A nanobody against a Streptosporangiaceae acyl carrier protein

The binder covers a mostly helical surface of an acyl carrier protein from Streptosporangiaceae, where acidic side chains lie among hydrophobic ones.

The target sequence is: MQKFTLDDLKRVVGKCLGASEAAELTEESADTPFEKLGLDSLARYEVVTVIQEELRLPIPDDDVDQMATARMVLDYVNGRLAGVAP

The starting nanobody is: EVQLVESGGGLVQAGESLRLSCAASGSIANFQMLGWYRQPPGKQREGVAAILKGGTTLYAESVKGRFAISKANAKNTVYLQMNSLRPEDTAVYYCKVYIGGEFYWGQGTQVTVSS

Modelled complex:
Amino acid sequence: MQKFTLDDLKRVVGKCLGASEAAELTEESADTPFEKLGLDSLARYEVVTVIQEELRLPIPDDDVDQMATARMVLDYVNGRLAGVAP
Amino acid sequence: EVQLVESGGGLVQAGESLRLSCAASGSIANFQMLGWYRQPPGKQREGVAAILKGGTTLYAESVKGRFAISKANAKNTVYLQMNSLRPEDTAVYYCKVYIGGEFYWGQGTQVTVSS
Repeated sequence: MQKFTLDDLKRVVGKCLGASEAAELTEESADTPFEKLGLDSLARYEVVTVIQEELRLPIPDDDVDQMATARMVLDYVNGRLAGVAP
Repeated sequence: EVQLVESGGGLVQAGESLRLSCAASGSIANFQMLGWYRQPPGKQREGVAAILKGGTTLYAESVKGRFAISKANAKNTVYLQMNSLRPEDTAVYYCKVYIGGEFYWGQGTQVTVSS
């Protein structure tokens, strides 16, 4: 069973956007809306696009719109991975 | 490996239009994401527009209704139509593609909008 961690998300954000953006993501900011961390909707879609490619996990655009925080992304991805991998 | 070359930048006056082109050295038909980014003078690079794999287009709020992203697969080219340009649109504009699990960037083209 595969688990997608906060460290994994920080790596993806670093790949897409850069180290300063990745540094905004911490356990303390996991429930902070992305827009308050300076991560707009275009940045969110880029990050989720990389997640989809790396994990081979299709994510509908409507679901991306609802993932406003790092915790929501982690919960969504891990929920999908648990449902895919028995 | 994909090489990207931007063109179409220049000096224009506020209210005018420009069309940027980004020519790719190989096929971009199987892209995961195509995008335009810009770096204003003295500021961090920011996203401008993107096309997702499924065809959805995305725009930064500051350019919605003025800019349009498109592509021509037969020409392996991504475009950015920029209308109603403002001085704050002044930046180096970069093409970026995500394909085959890798990001590729162009070298940038300067757009300068004078009042």

Numbering runs sequentially along each chain, without an antibody scheme. All structures and outcomes here are computed, and nothing is measured in the lab.

Initially, the binder's K96, in CDR3, forms a salt bridge with target E46 and a hydrogen bond to the target's C16 backbone. Framework Y37 also hydrogen-bonds to that glutamate. The rest of CDR3 reaches target K15, T49, V50 and E53, CDR1 meets target E46 and E53, and CDR2 covers target Y45 and D61. Each candidate is built on the best design so far and compared with it, and its substitutions are carried forward only if it does better.

Consider first L to F at position 58 in CDR2 and Y to H at position 98 in CDR3. Predicted affinity falls. The phenylalanine lies against target Y45, as the leucine did. The histidine keeps target T49 and V50 but hydrogen-bonds to target E53 where the tyrosine leaned on it. A smaller, more polar ring may cover this patch less well, though either substitution could be responsible.

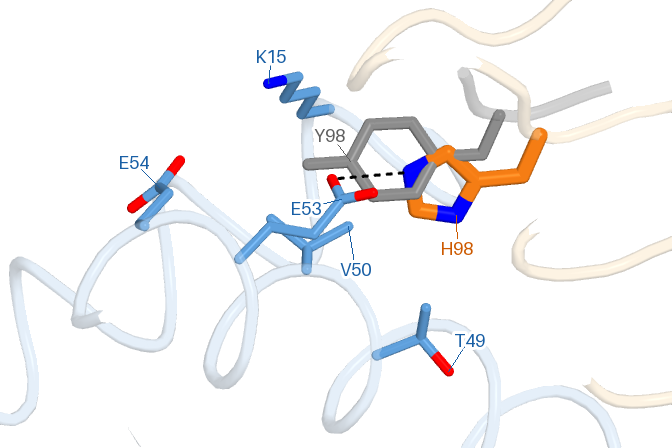
Y to H at position 98, with the old side chain gray, the new one orange, and target K15, T49, V50, E53 and E54 blue. Throughout, dashed lines are the polar contacts of just the one model drawn; a bond that most other predictions lack is treated as absent in the text.

According to the model, Q to E at position 32 in CDR1 with Y to G at position 59 in CDR2 leaves binding about the same. The glutamate rests against target E53 as the glutamine did, despite the like charges. Position 59 only grazes target L42 with or without its ring, so neither original side chain appears essential.

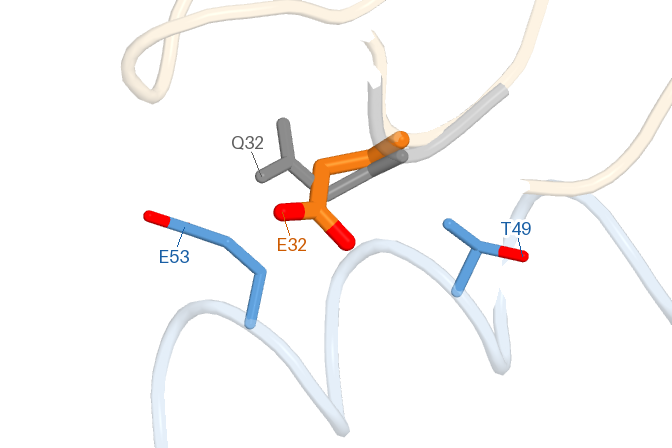
Q to E at position 32, with target T49 and E53.

The next candidate has A to R at position 50, T to Y at position 56 and L to I at position 58, all in CDR2, plus G to R at position 101 in CDR3. Predicted binding deteriorates sharply. The model cannot place the binder reliably, so there are no new contacts to read. Three small residues become bulky at once, which might crowd the interface.

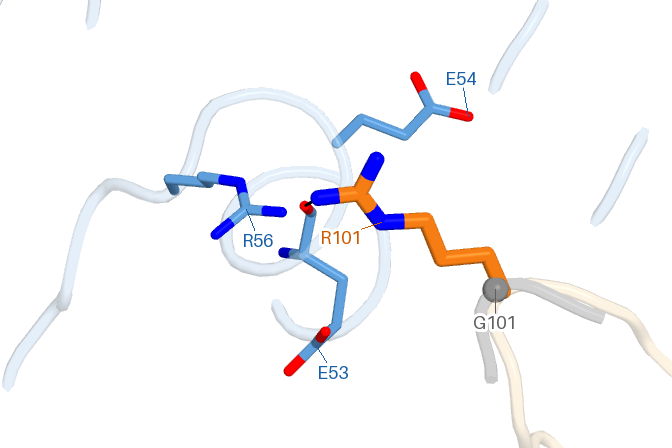
G to R at position 101, with target E53, E54 and R56.

Take Y to R at both positions 59 and 98. Computed affinity drops a long way, again without a trustworthy complex. Since position 59 has already accepted glycine, suspicion leans toward losing the ring at 98 that covers target T49, V50 and E53. An acidic surface does not necessarily welcome arginine.

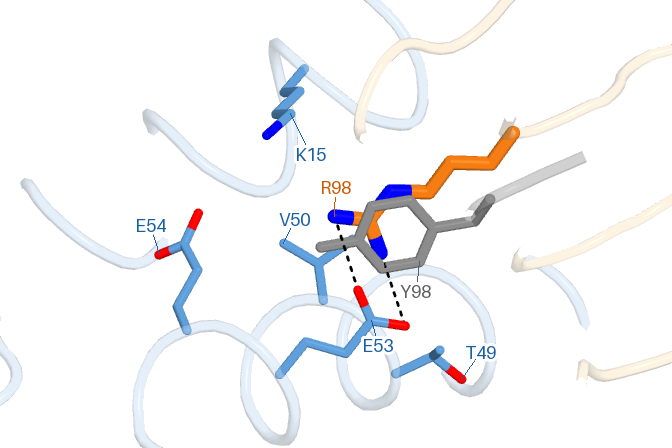
Y to R at position 98, with target K15, T49, V50, E53 and E54.

In the model, F to M at position 31 and M to I at position 33 in CDR1, L to V at position 52 in CDR2 and G to D at position 100 in CDR3 together decrease binding. Positions 31 and 100 make no lasting contact before or after, and the isoleucine keeps target E46 while adding T49. The shorter valine no longer reaches target Y45, a plausible source of the loss.

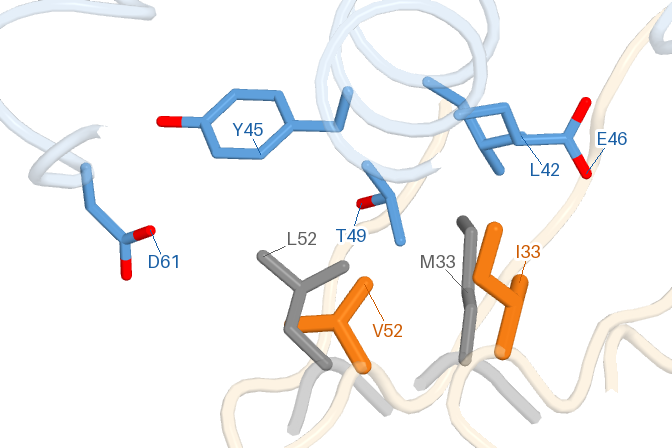
M to I at position 33 and L to V at position 52, with target L42, Y45, E46, T49 and D61.

With A to P at position 50, L to V at position 52, Y to I at position 59 and G to E at position 101, predicted binding deteriorates badly. No dependable arrangement emerges. Proline removes a backbone hydrogen-bond donor and could distort the start of CDR2, while valine may again fall short of target Y45, but the causes cannot be separated.

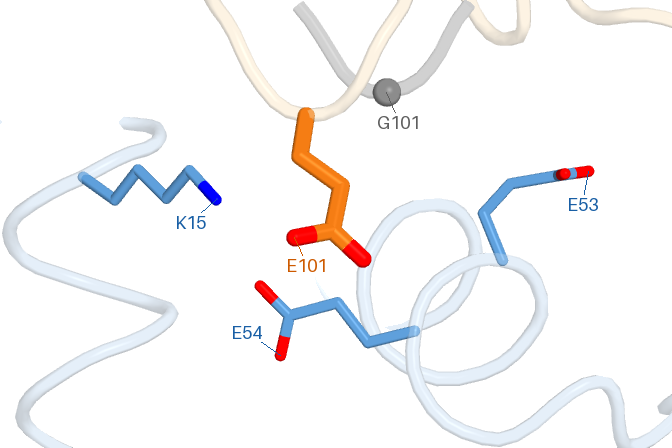
G to E at position 101, with target K15, E53 and E54.

Now consider Q to A at position 32 and T to L at position 56. Predicted affinity rises, and this becomes the best design so far. Alanine still touches target E53. The leucine gives up threonine's hydrogen bond to target D61 but lies against both that residue and target Y45. More hydrophobic cover for the tyrosine ring is a reasonable explanation, although the alanine may contribute.

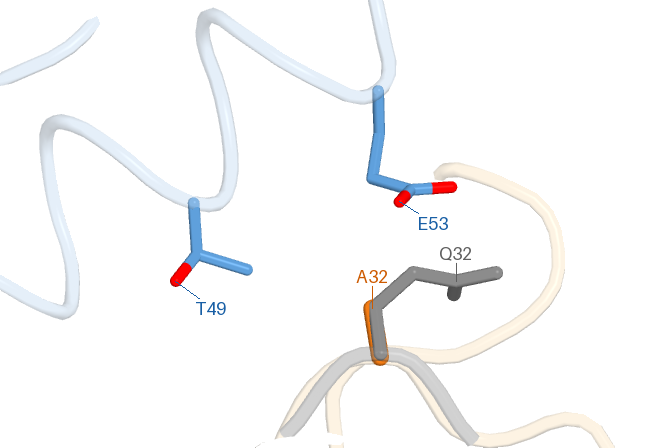
Q to A at position 32, with target T49 and E53.

The model has binding decreasing steeply for L to T at position 52, L to K at position 58, K to L at position 96 and Y to R at position 98. It finds no convincing docking. Both leucines being replaced lay against target Y45, and leucine at 96 can supply neither the salt bridge to target E46 nor the hydrogen bond to target C16. Any of these losses could matter.

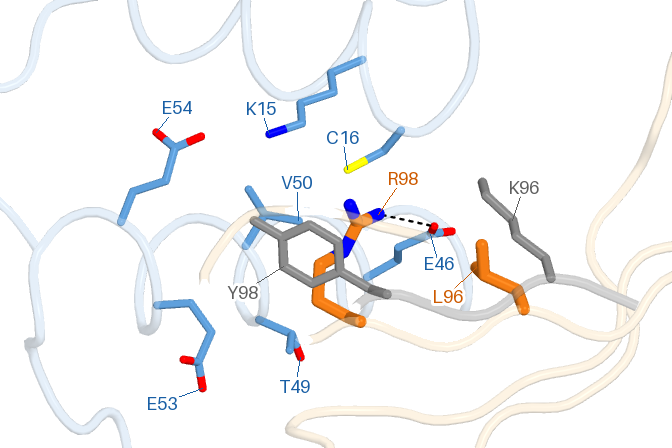
Y to R at position 98 and K to L at position 96, with target K15, C16, E46, T49, V50, E53 and E54.

For M to F at position 33 and G to L at position 101, predicted binding improves, and both are carried forward. Phenylalanine takes over methionine's place against target E46. The leucine retains the main-chain hydrogen bond that glycine made to target K15 and adds contact with target E53 and E54. The gain may come from the broad ring, the added side chain or both.

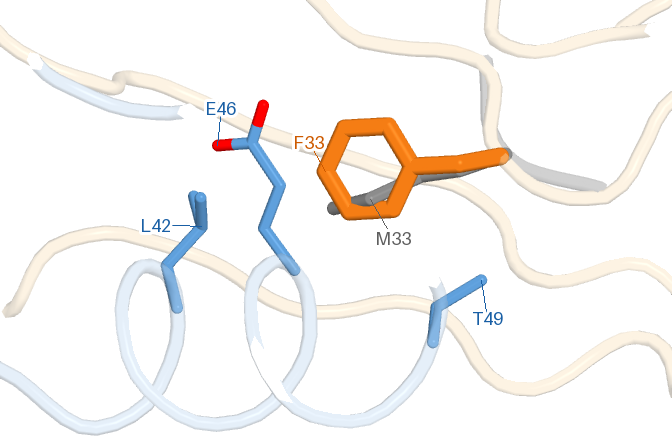
M to F at position 33, with target L42, E46 and T49.

Consider Y to M at position 59 and F to K at position 103 in CDR3. Modelled affinity is much lower. Position 59 loses only its glancing touch on target L42. The phenylalanine, however, sat against target K15, C16, E46 and V50, and lysine offers just a hydrogen bond to the target's K15 backbone. The binder's Y98 also trades target E53 for E46. Losing the ring at 103 is the likelier cause.

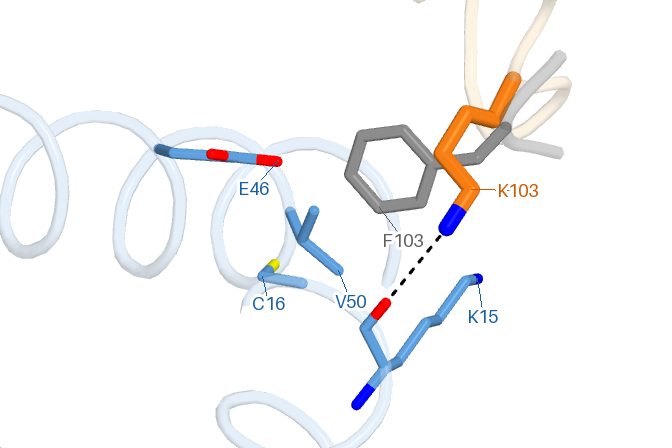
F to K at position 103, with target K15, C16, E46 and V50.

According to the model, F to K at position 33 with L to Q at position 101 greatly decreases binding. Yet the lysine forms a salt bridge with target E46 and a hydrogen bond to the target's L42 backbone. The glutamine loses target E54 but gains a bond to the target's E53 backbone. Perhaps these bonds fail to repay the cost of stripping water from polar groups.

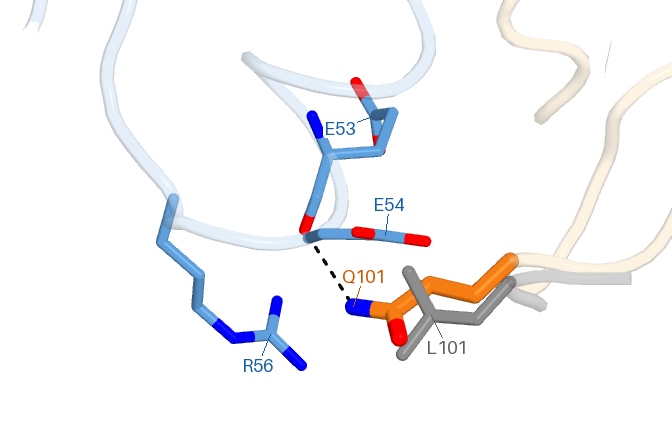
L to Q at position 101, with target E53, E54 and R56.

With A to G at position 32, F to I at position 33, L to V at position 58 and G to D at position 100, predicted binding deteriorates. Glycine loses target E53 and merely brushes T49. Isoleucine still meets target E46, valine touches target L42 as well as Y45, and position 100 stays clear of the target. The smaller CDR1 residues may fill the interface less well.

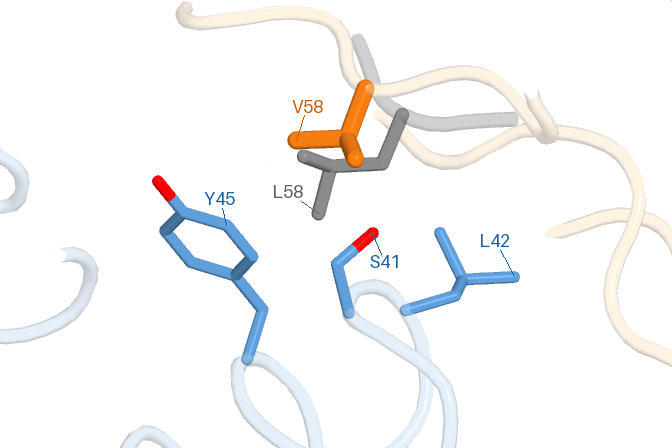
L to V at position 58, with target S41, L42 and Y45.

Take A to R at position 50 and L to N at position 101. Computed affinity falls heavily. Where alanine only skimmed target L42, arginine presses against L42 and E46, without a salt bridge. Asparagine keeps the main-chain bond to target K15 but loses E53 and E54. Both candidates with arginine at 50 fare badly, suggesting little room for a large charged group there.

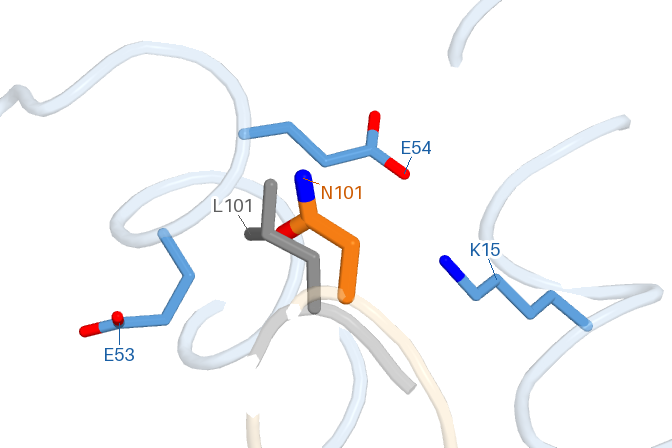
L to N at position 101, with target K15, E53 and E54.

The model finds increased binding for F to Y at position 33, K to R at position 53 and G to T at position 54 (both in CDR2), and L to E at position 101. All four are kept. Tyrosine preserves the ring against target E46 and adds a hydrogen bond to it. Arginine maintains lysine's salt bridge with target E53, and threonine touches and hydrogen-bonds to target D61, where glycine made no lasting contact. Glutamate retains only the main-chain bond to target K15, so the new hydroxyls are the more plausible contributors.

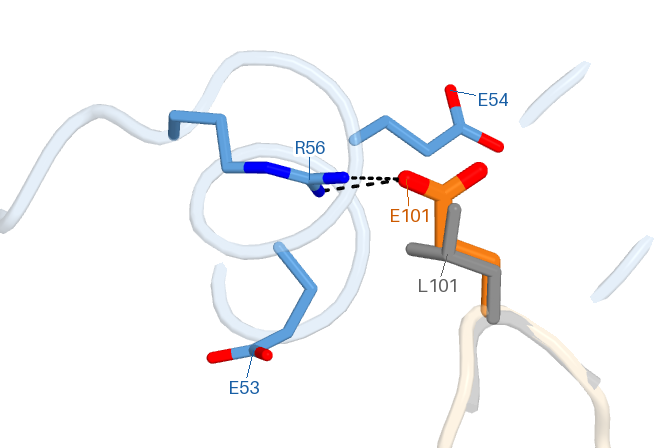
L to E at position 101, with target E53, E54 and R56.

For L to K at position 52, T to F at position 54, Y to F at position 98 and F to Y at position 103, predicted binding is far weaker. Lysine leaves target Y45 to bond with target T49 and D61, while position 54 loses D61. Position 98 loses a hydrogen bond the tyrosine had been making to target K15. The new tyrosine at 103 bonds to target E46, but the binder's Y33 stops doing so. The new polar contacts apparently fail to compensate.

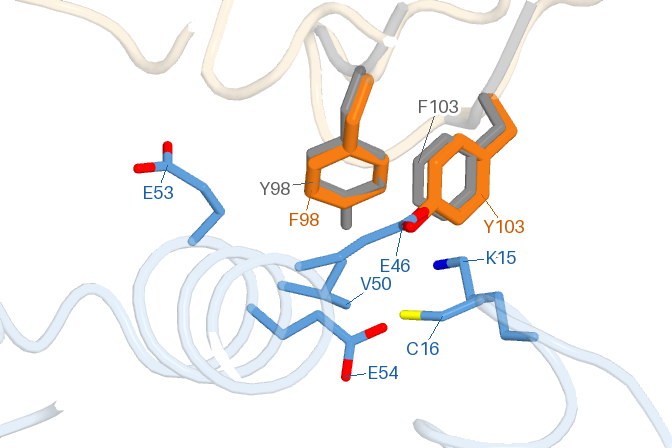
F to Y at position 103 and Y to F at position 98, with target K15, C16, E46, V50, E53 and E54.

Consider L to M at position 56 and Y to T at position 59. Predicted affinity is lowered. Methionine meets target Y45 and D61 just as leucine did, and threonine loses only a marginal touch on target L42. These contacts do not explain the decline.

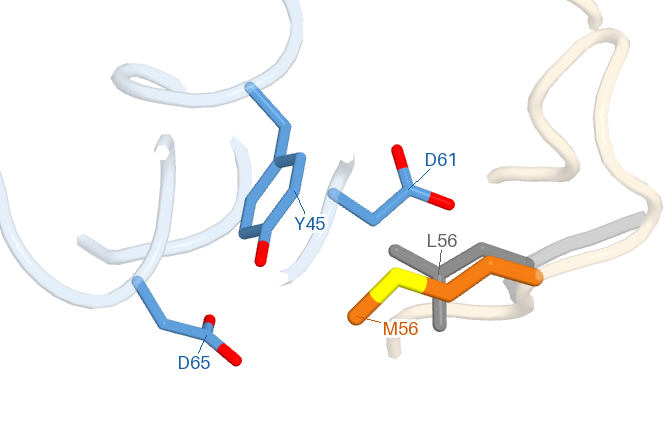
L to M at position 56, with target Y45, D61 and D65.

According to the model, F to M at position 31 with E to L at position 101 leaves binding essentially unchanged, so neither is kept. Position 31 remains out of steady contact. Leucine regains target E53 and E54 to no evident benefit, suggesting that those contacts count for little in this design.

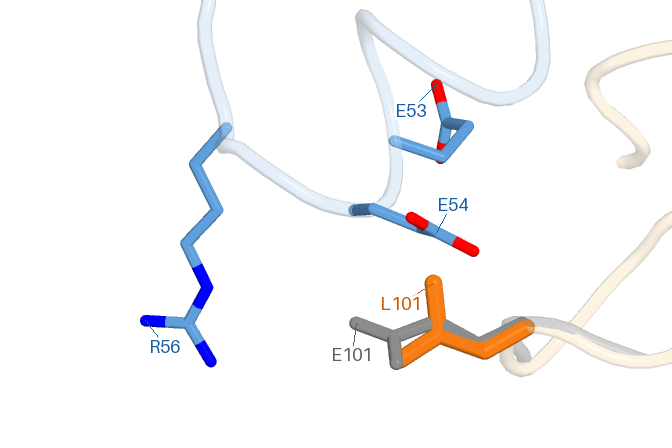
E to L at position 101, with target E53, E54 and R56.

With Y to K at position 33 and E to Q at position 101, predicted binding deteriorates severely. Lysine replaces the tyrosine's hydrogen bond to target E46 with a salt bridge and touches target T49. Glutamine keeps the main-chain bond to target K15 and touches E54, while the binder's Y98 loses its own bond to target K15. Since 101 accepts both leucine and glutamate, the lysine is the stronger suspect, though it never appears without the glutamine.

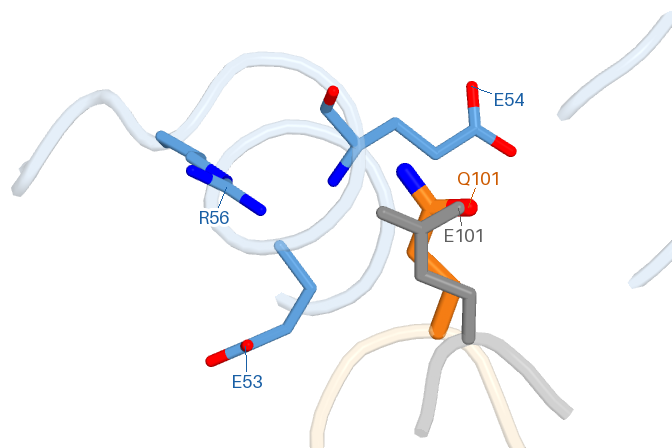
E to Q at position 101, with target E53, E54 and R56.

The best design overall carries A32, Y33, R53, T54, L56 and E101. Its modelled interface is confident, and it is predicted to bind far better than the starting nanobody.

Its sequence is: EVQLVESGGGLVQAGESLRLSCAASGSIANFAYLGWYRQPPGKQREGVAAILRTGLTLYAESVKGRFAISKANAKNTVYLQMNSLRPEDTAVYYCKVYIGEEFYWGQGTQVTVSS

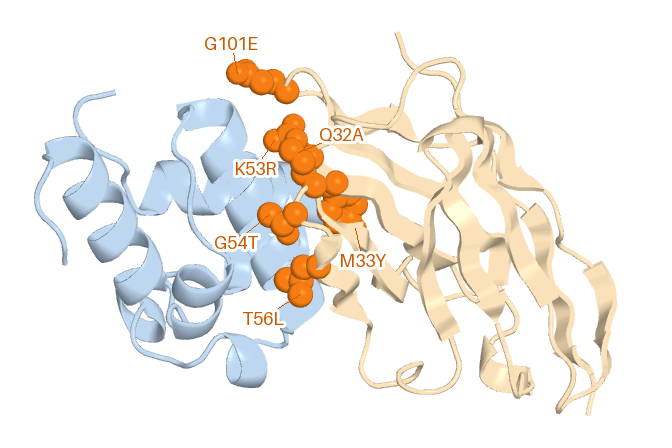
The whole final complex, with the target pale blue, the binder pale orange and side chains that differ from the start as orange spheres.

Because substitutions always come in groups, preferences at single positions remain inferences. The predictions favor surrounding target E46 with the binder's K96, Y37 and an aromatic ring at 33, tyrosine in the best design. They favor leucines at binder positions 52, 56 and 58 over target Y45, threonine at 54 for target D61, and a basic residue at 53 for target E53, which alanine at 32 also touches. In CDR3, they favor tyrosine at 98 and phenylalanine at 103 against the target's K15 and V50, while position 101 appears to work mainly through its backbone.

The predictions disfavor arginine or proline at binder position 50, shortening L52, and trading the rings at 33, 98 or 103 for basic side chains. Acidic as this surface is, the modelled complexes favor close hydrophobic cover and well-placed hydroxyls over added positive charge.